Design review of a minibinder against HycA

The starting design is a 64-residue helical minibinder set against the formate hydrogenlyase regulatory protein HycA from Enterobacterales.

Target sequence: MCWKMNTKTVLAEKAEIINSEKKKMDRLWNAYVMELIKGITSTESLYHHHVVPYQKGQLLVEVFGNVYVKIIRYGTFGSIKVQYQVESEELGPIEIPPTNIYRQGVVDDGILLSDKDQIFEHYLQKLQVIYNHILQYFTKGEEE

Starting design: SDEERRREQQRIASKMTKAEIRQEARETYDFIDRSNESENGIPGVTDEDVESMILYLILLLRAL

Computed backbone of the complex, before any changes:
């Protein structure tokens, strides 16, 4: 007679481990979003960017009342991949490289989530391409 | 439902003074920070609940 594992017990143990890891990642996402909200709300007049109510798993940022950036969480069961969708009728397509948030609270190539100044600086670097596109829009007519 | 709750929150906020909105936002902010800094979170509060509170915080901040 072949020995058999108790599937109900084994699956329950696996489910608990999966749920524990998922909770850790959900908390990292919440902490990341809170750091962005803190930085954005304290610099609204400086960078003309504002958080807008939207939906779970996403942060919506309005730039100059006209350009919208969706900051989107991907990844339920592992590291988080943060993607950016820039929505504007006036600007051409804008691509922003994704951001990775790893299990140990490390962002991309070694930025600690606990380092609030570097997290906000990293966000500004990701958004910089939008500001560059807006600036180029003002200069297009001069190059004709 | 979530949409019905969101509409109720907006209706309640529209009746608040600016001072009340600031106080509610500070309390919401502090709760979220406490939840995120706790090793195991706050008993009875899921991470989805915290995410809903973040959405509420953004709503309050826009009302100012």
């Amino acid at each position: 007679m072949c020995w058999k594992m108790n599937t109900k017990t084994v699956l329950a143990e696996k489910a608990e481990i999966i749920n524990s890891e998922k909770k850790k990642m959900d908390r990292l996402w919440n902490a990341y979003v809170m750091e962005l909200i803190k930085g954005i709300t304290s610099t609204e007049s400086l960078y003309h960017h504002h958080v807008v109510p939207y939906q779970k798993g996403q942060l919506l940022v309005e730039v100059f009342g006209n350009v919208y950036v969706k900051i989107i969480r991907y990844g339920t069961f592992g590291s988080i991949k943060v993607q950016y969708q820039v929505e504007s009728e006036e600007l051409g397509p804008i691509e922003i490289p994704p951001t990775n948030i790893y299990r140990q609270g490390v962002v991309d190539d070694g930025i600690l989530l606990s380092d609030k100044d570097q997290i906000f600086e990293h966000y500004l670097q990701k958004l910089q391409v939008i500001y560059n596109h807006i600036l180029q829009y003002f200069t297009k007519g001069e190059e004709e | 439902s979530d949409e019905e709750r969101r509409r109720e929150q907006q209706r309640i906020a529209s009746k608040m003074t600016k001072a009340e909105i600031r106080q509610e936002a500070r309390e919401t902010y502090d709760f979220i920070d406490r939840s995120n800094e706790s090793e195991n979170g706050i008993p009875g509060v899921t991470d989805e609940d915290v995410e809903s509170m973040i959405l509420y915080l953004i709503l309050l901040l826009r009302a100012l």

The binder's second and third helices lie against the target helix that carries Asp26, Arg27, Asn30, Met34 and Lys38, and the loop between them reaches target Arg27. The third helix also runs along a strand and loop of the target, from Val51 to Gly57. All structures and binding outcomes here are computer predictions, not measurements.

1. D47N changes a third-helix aspartate that lies against target Asp26 and Arg27 and has a backbone hydrogen bond with target Asn30. Predicted binding improves, and the edit is carried forward. Asn47 stays against Asp26, keeps the bond with Asn30 and adds one to the backbone of target Lys23. The amide probably helps by removing repulsion from Asp26 while remaining small and polar.

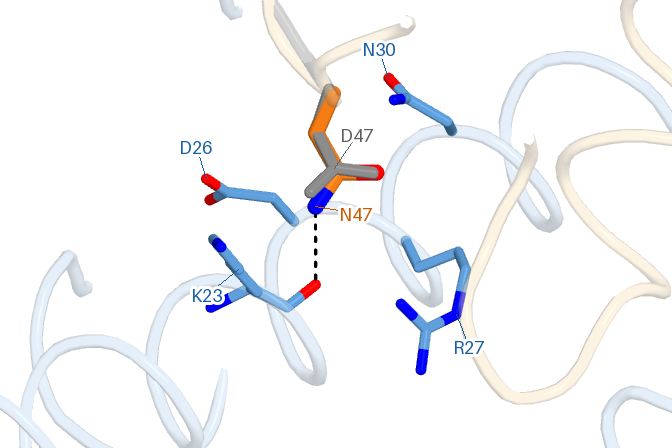
D47N, with the old side chain in gray, the new one in orange and target Lys23, Asp26, Arg27 and Asn30 in blue. These views use one predicted model apiece and draw its polar contacts as dashes; a bond that most other predictions lack is treated as absent in the text.

2. E37A replaces a second-helix glutamate that has no lasting contact with the target. The predicted outcome is no change in affinity, so the running best stands. Alanine makes no stable contact either, which suggests that this side chain contributes little to the interface.

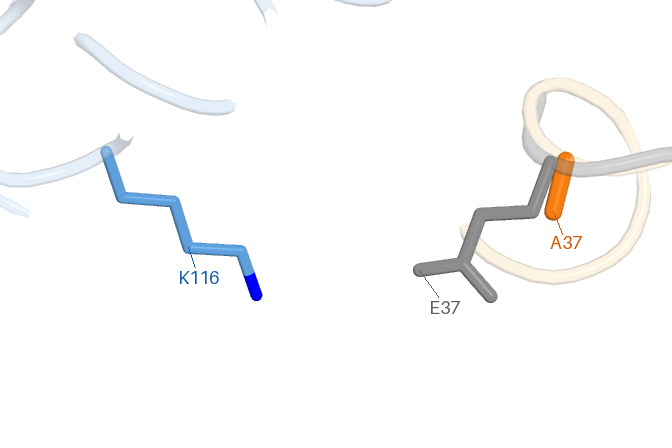
E37A, shown with target Lys116.

3. L59V shortens a third-helix leucine that only grazes target Pro53. The mutant is predicted to bind more tightly than the running best and takes its place. Val59 rests against Pro53, and binder Arg6 now reaches the same ring from the first helix. The compact valine seems to suit the space beside the proline better.

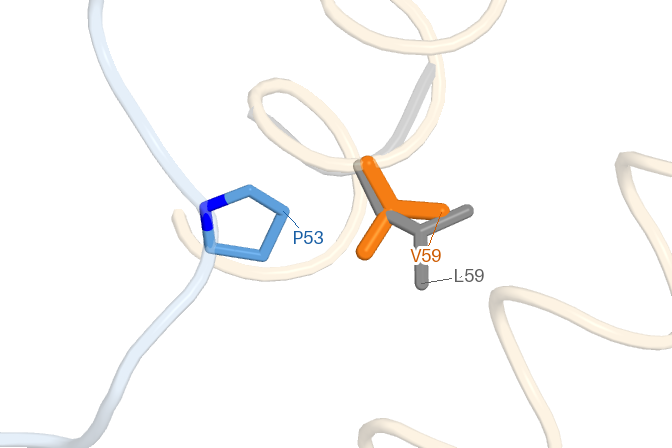
L59V, shown with target Pro53.

4. L55Y puts tyrosine in place of a third-helix leucine lying against target Gln55. Modelled binding stays about level, and leucine is retained. Tyr55 contacts target Pro53 and Tyr54 instead, while binder Arg6 loses its contact with Pro53. The gains and losses may simply cancel.

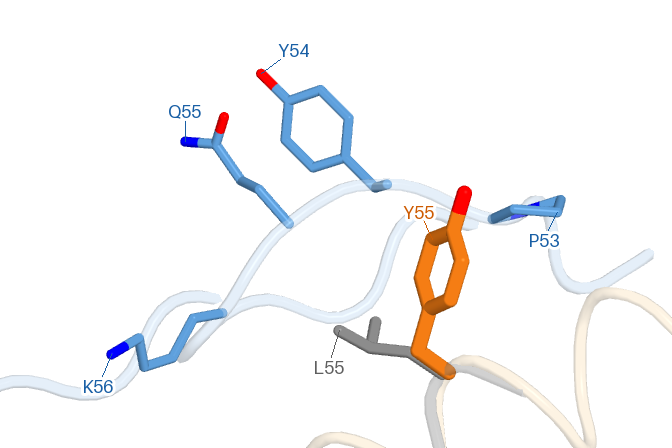
L55Y, shown with target Pro53, Tyr54, Gln55 and Lys56.

5. I32R introduces arginine where a second-helix isoleucine rests on target Met34. The prediction is a large loss of affinity, and the edit is dropped. The mutant cannot be placed reliably on the target, so its contacts are unknown. A long, charged side chain is probably a poor substitute for a hydrophobic one against methionine.

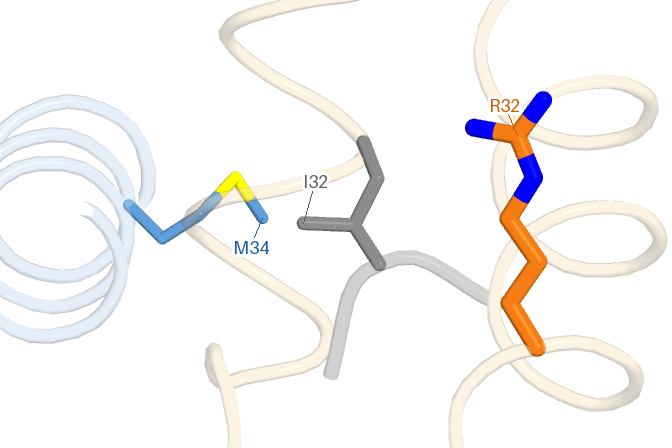
I32R, with the mutant laid onto the earlier design's pose and target Met34 drawn.

6. I58F alters a third-helix isoleucine nestled among target Ile37, Val51, Val52 and Pro53. This mutant is expected to bind far more loosely than the running best and is set aside. No dependable bound arrangement emerges. A plausible reading is that the broad, rigid ring does not fit this hydrophobic pocket.

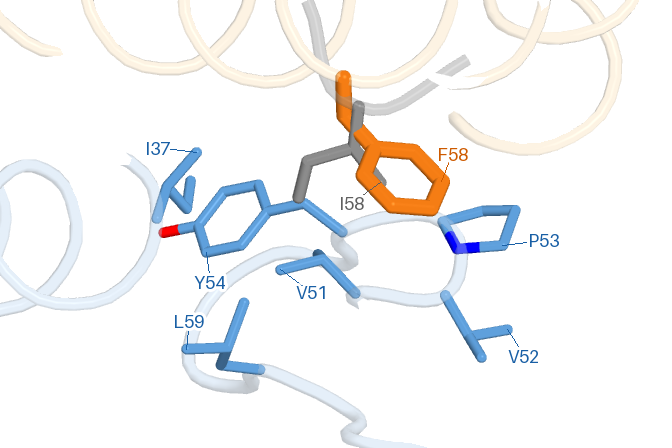
I58F, shown with target Ile37, Val51, Val52, Pro53, Tyr54 and Leu59.

7. E51D shortens a third-helix glutamate that touches target Lys56 and hydrogen-bonds to the backbone of target Gly57. Computed binding is essentially unchanged, so glutamate stays. Asp51 keeps the Lys56 contact but loses the Gly57 bond. Elsewhere, binder Asp2 gains a salt bridge to Lys56, binder Asn47 trades its bond to target Lys23 for bonds to target Asp26 and Asn30, and some packing on the target helix is lost. These shifts may offset one another.

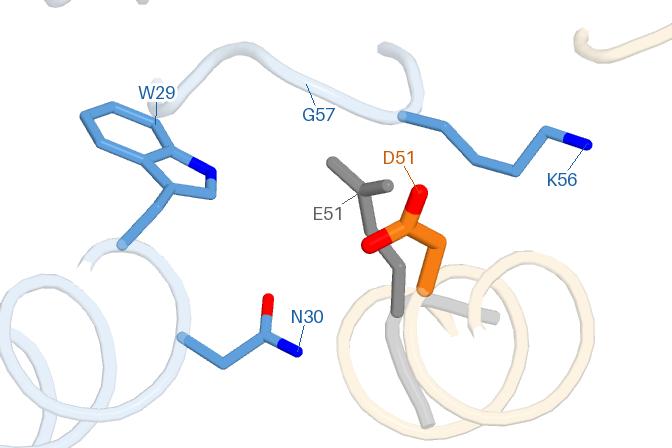
E51D, shown with target Trp29, Asn30, Lys56 and Gly57.

8. N47R replaces the asparagine that sits against target Asp26 and bonds with target Lys23 and Asn30. Predicted affinity falls sharply, and asparagine is kept. The binder adopts a different pose, in which Arg47 has no persistent target contact. Although its charge complements Asp26, arginine may be too long for a site that accommodates aspartate and asparagine.

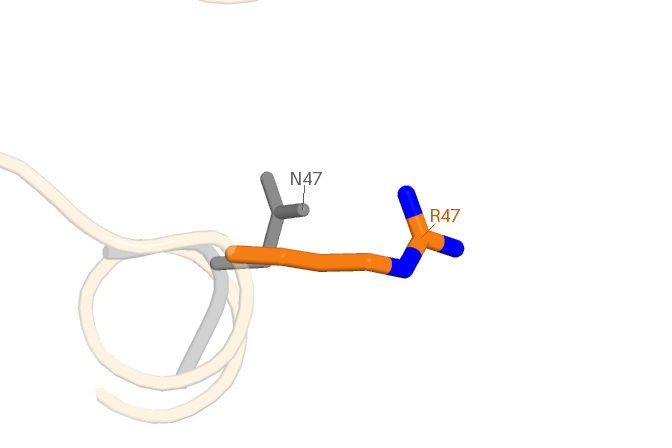
N47R, with the old binder laid onto the new pose and no target residue close enough to be drawn.

9. D33T removes a second-helix aspartate that forms a salt bridge with target Lys38. The mutant is modelled to bind about as tightly as the running best and is not adopted. Thr33 only brushes target Met34, binder Tyr29 loses contact with Lys38, and binder Val50 leaves target Asn30. A new salt bridge from binder Asp2 to target Lys56 may compensate, or the original bridge may be worth little.

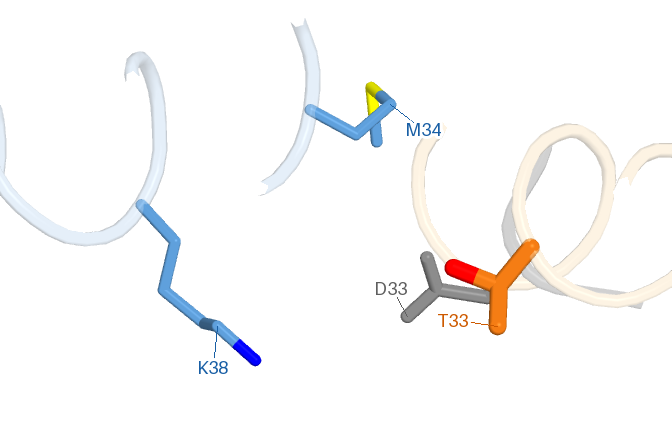
D33T, shown with target Met34 and Lys38.

10. N40F places an aromatic ring in the binder's loop, where asparagine makes glancing contact with target Arg27. Predicted binding holds steady, and the edit is not kept. Phe40 is just as marginal against Arg27, so the added hydrophobic surface apparently finds nothing to cover.

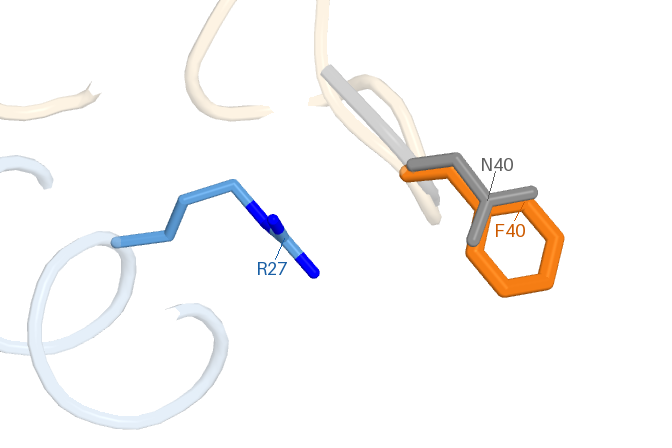
N40F, shown with target Arg27.

11. V59F enlarges the third-helix valine that rests against target Pro53. The computed outcome is a loss of affinity, so valine remains. Phe59 hardly meets the proline, and binder Arg6 loses its contact there too. This resembles the arrangement with leucine, suggesting that larger side chains at this position hinder close packing around Pro53.

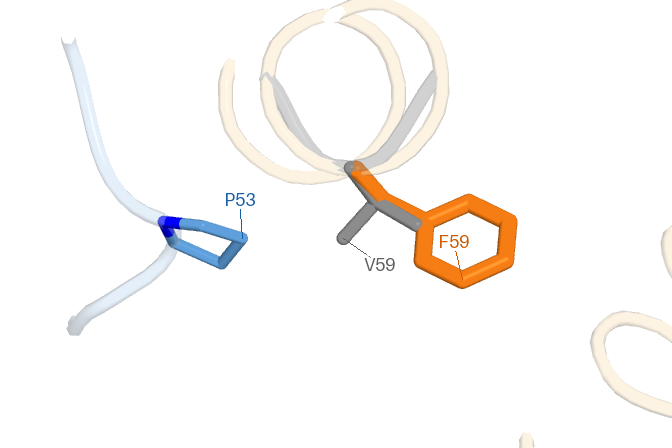
V59F, shown with target Pro53.

12. R6I swaps the first-helix arginine that touches target Pro53 for isoleucine. The result is a tighter predicted binder, which becomes the running best. Ile6 covers both Pro53 and Tyr54 of the target, and binder Asp2 forms a salt bridge with target Lys56. Farther away, binder Asn47 exchanges its hydrogen bond to target Lys23 for one to target Asn30, and binder Ile54 loses contact with target Met34. The gain plausibly comes from setting a nonpolar side chain against the proline and tyrosine rings.

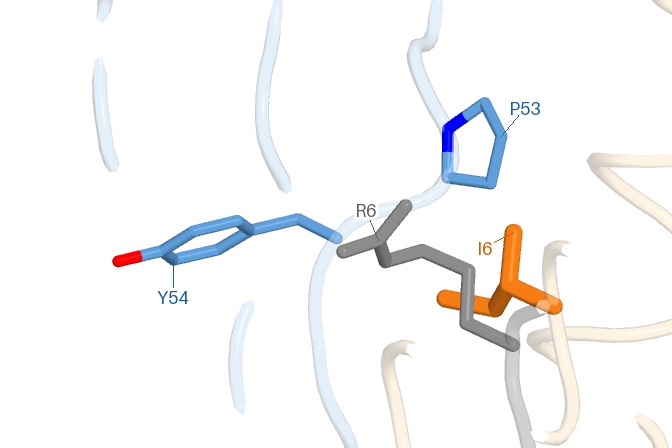
R6I, shown with target Pro53 and Tyr54.

13. N36D adds a negative charge where a second-helix asparagine lies on target Asn30 and Ala31. Modelled binding is much the same, and the running best stands. Asp36 gives up that packing for a backbone hydrogen bond with target Arg27. Binder Glu51 gains a bond to target Trp29, and the bonds of binder Asn47 rearrange. This polar patch seems to allow several comparable arrangements.

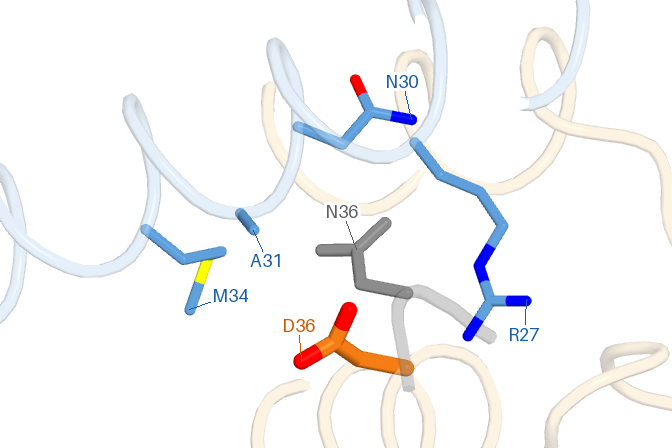
N36D, shown with target Arg27, Asn30, Ala31 and Met34.

14. I58M puts methionine in place of the isoleucine seated among target Ile37, Val51, Val52 and Pro53. No real change in affinity is predicted, and isoleucine stays. Met58 keeps these contacts except the one with Val52. Its flexible chain can presumably adapt to the pocket in a way that phenylalanine cannot.

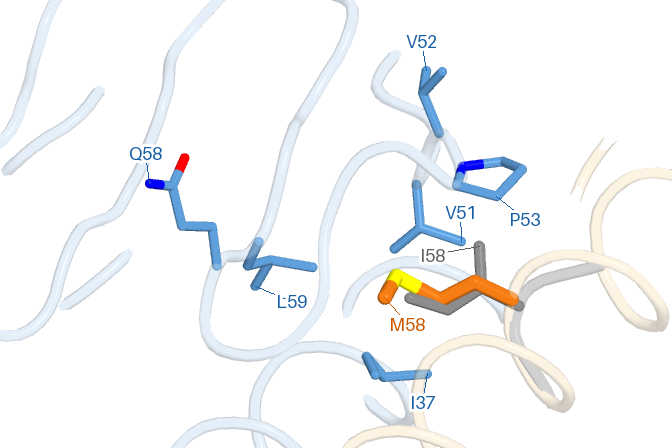
I58M, shown with target Ile37, Val51, Val52, Pro53, Gln58 and Leu59.

15. N36H substitutes histidine for the asparagine lying on target Asn30 and Ala31. The mutant is expected to bind about as well as the running best and is not carried forward. His36 touches the same residues. Binder Ser35 takes over from binder Glu39 in making a backbone hydrogen bond with target Arg27, and the contacts of binder Asn47 shift toward target Lys23 and Arg27. Position 36 appears tolerant of modest polar side chains.

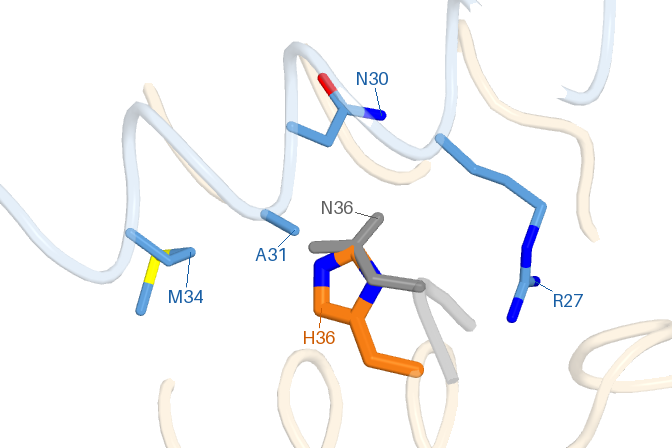
N36H, shown with target Arg27, Asn30, Ala31 and Met34.

16. Y29A strips the ring from a second-helix tyrosine that leans on target Met34 and Lys38. Computed binding improves, and the edit joins the running best. Ala29 only skims Met34 and nothing new forms elsewhere, so the contacts do not explain the gain. Relief of crowding and alanine's preference for helices are both possibilities.

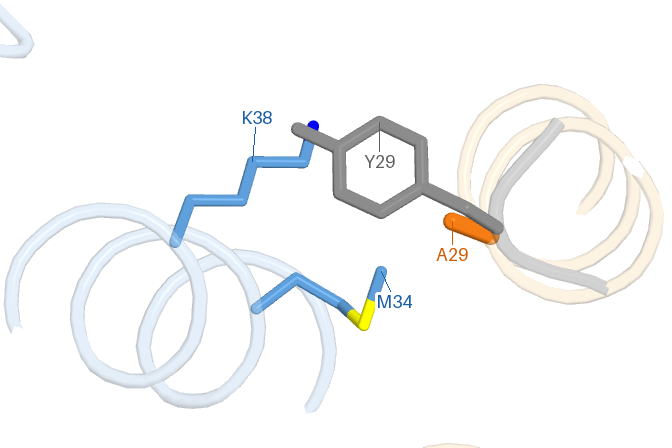
Y29A, shown with target Met34 and Lys38.

17. E39Q neutralizes a loop glutamate that has a backbone hydrogen bond with target Arg27. Predicted affinity is about the same, so glutamate is retained. Gln39 keeps the bond, which suggests that the charge matters little. Elsewhere, binder Glu51 bonds to target Gly57, binder Ile54 regains target Met34, and binder Asn47 switches from target Asn30 to Lys23.

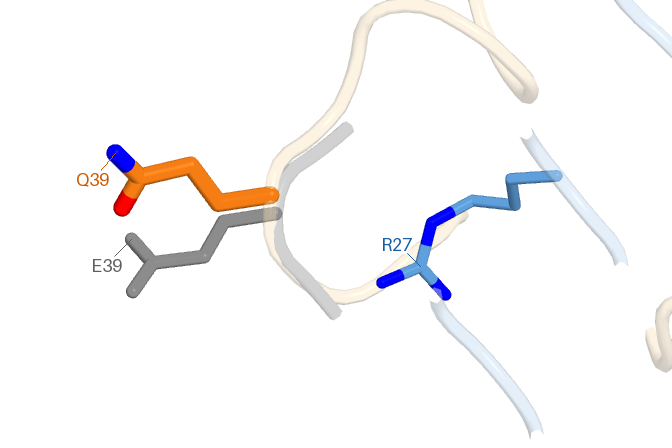
E39Q, shown with target Arg27.

18. N40E puts a negative charge at the loop asparagine that grazes target Arg27. The mutant is computed to bind about as tightly as the running best and is not adopted. Glu40 remains at the fringe of Arg27 and forms no salt bridge, probably because this position is poorly placed to engage it.

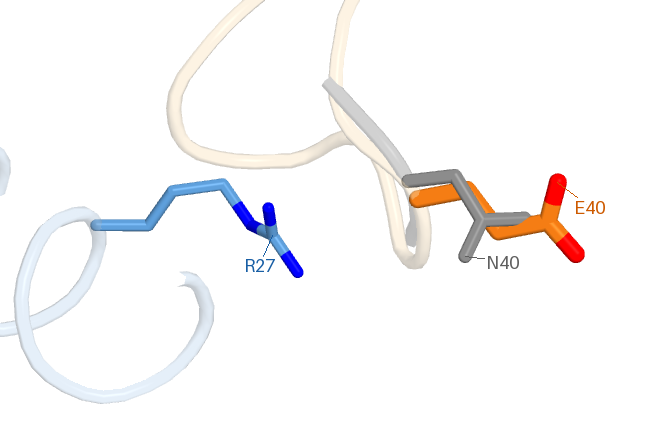
N40E, shown with target Arg27.

The best design overall is R6I/Y29A/D47N/L59V. It is predicted to bind far better than the starting design, and its interface is modelled with confidence.

Final design: SDEERIREQQRIASKMTKAEIRQEARETADFIDRSNESENGIPGVTNEDVESMILYLIVLLRAL

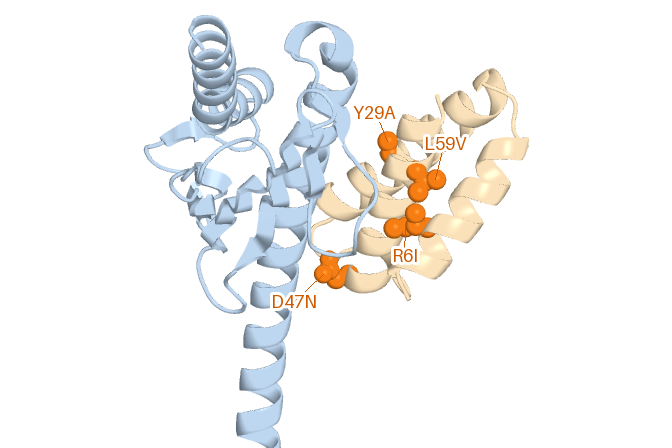
The final complex, with the target in pale blue, the binder in pale orange and the side chains changed by R6I/Y29A/D47N/L59V as orange spheres.

The predictions favor a binder that surrounds target Pro53 with well-fitted aliphatic side chains. Binder position 58 takes isoleucine or methionine in the pocket formed with target Ile37 and Val51. Binder position 59 does better with valine than with leucine or phenylalanine, and position 6 does better with isoleucine than with arginine. On the target helix, Met34 is well served by binder Ile32, while nearby binder position 29 favors alanine over tyrosine.

Beside target Asp26 and Asn30, the predictions favor a small, neutral, hydrogen-bonding residue at binder position 47, with asparagine the best of those tried. The final model also has salt bridges from binder Asp2 and Glu48 to target Lys56, from binder Asp33 to target Lys38 and from binder Arg62 to target Glu62, although the Lys38 bridge appears replaceable. Binder positions 33, 36, 37, 39, 40, 51 and 55 accept the substitutions tried with little predicted effect. The choices to avoid are arginine at binder position 32 or 47 and phenylalanine at 58, followed by a bulky side chain at 59 and a negative charge facing target Asp26.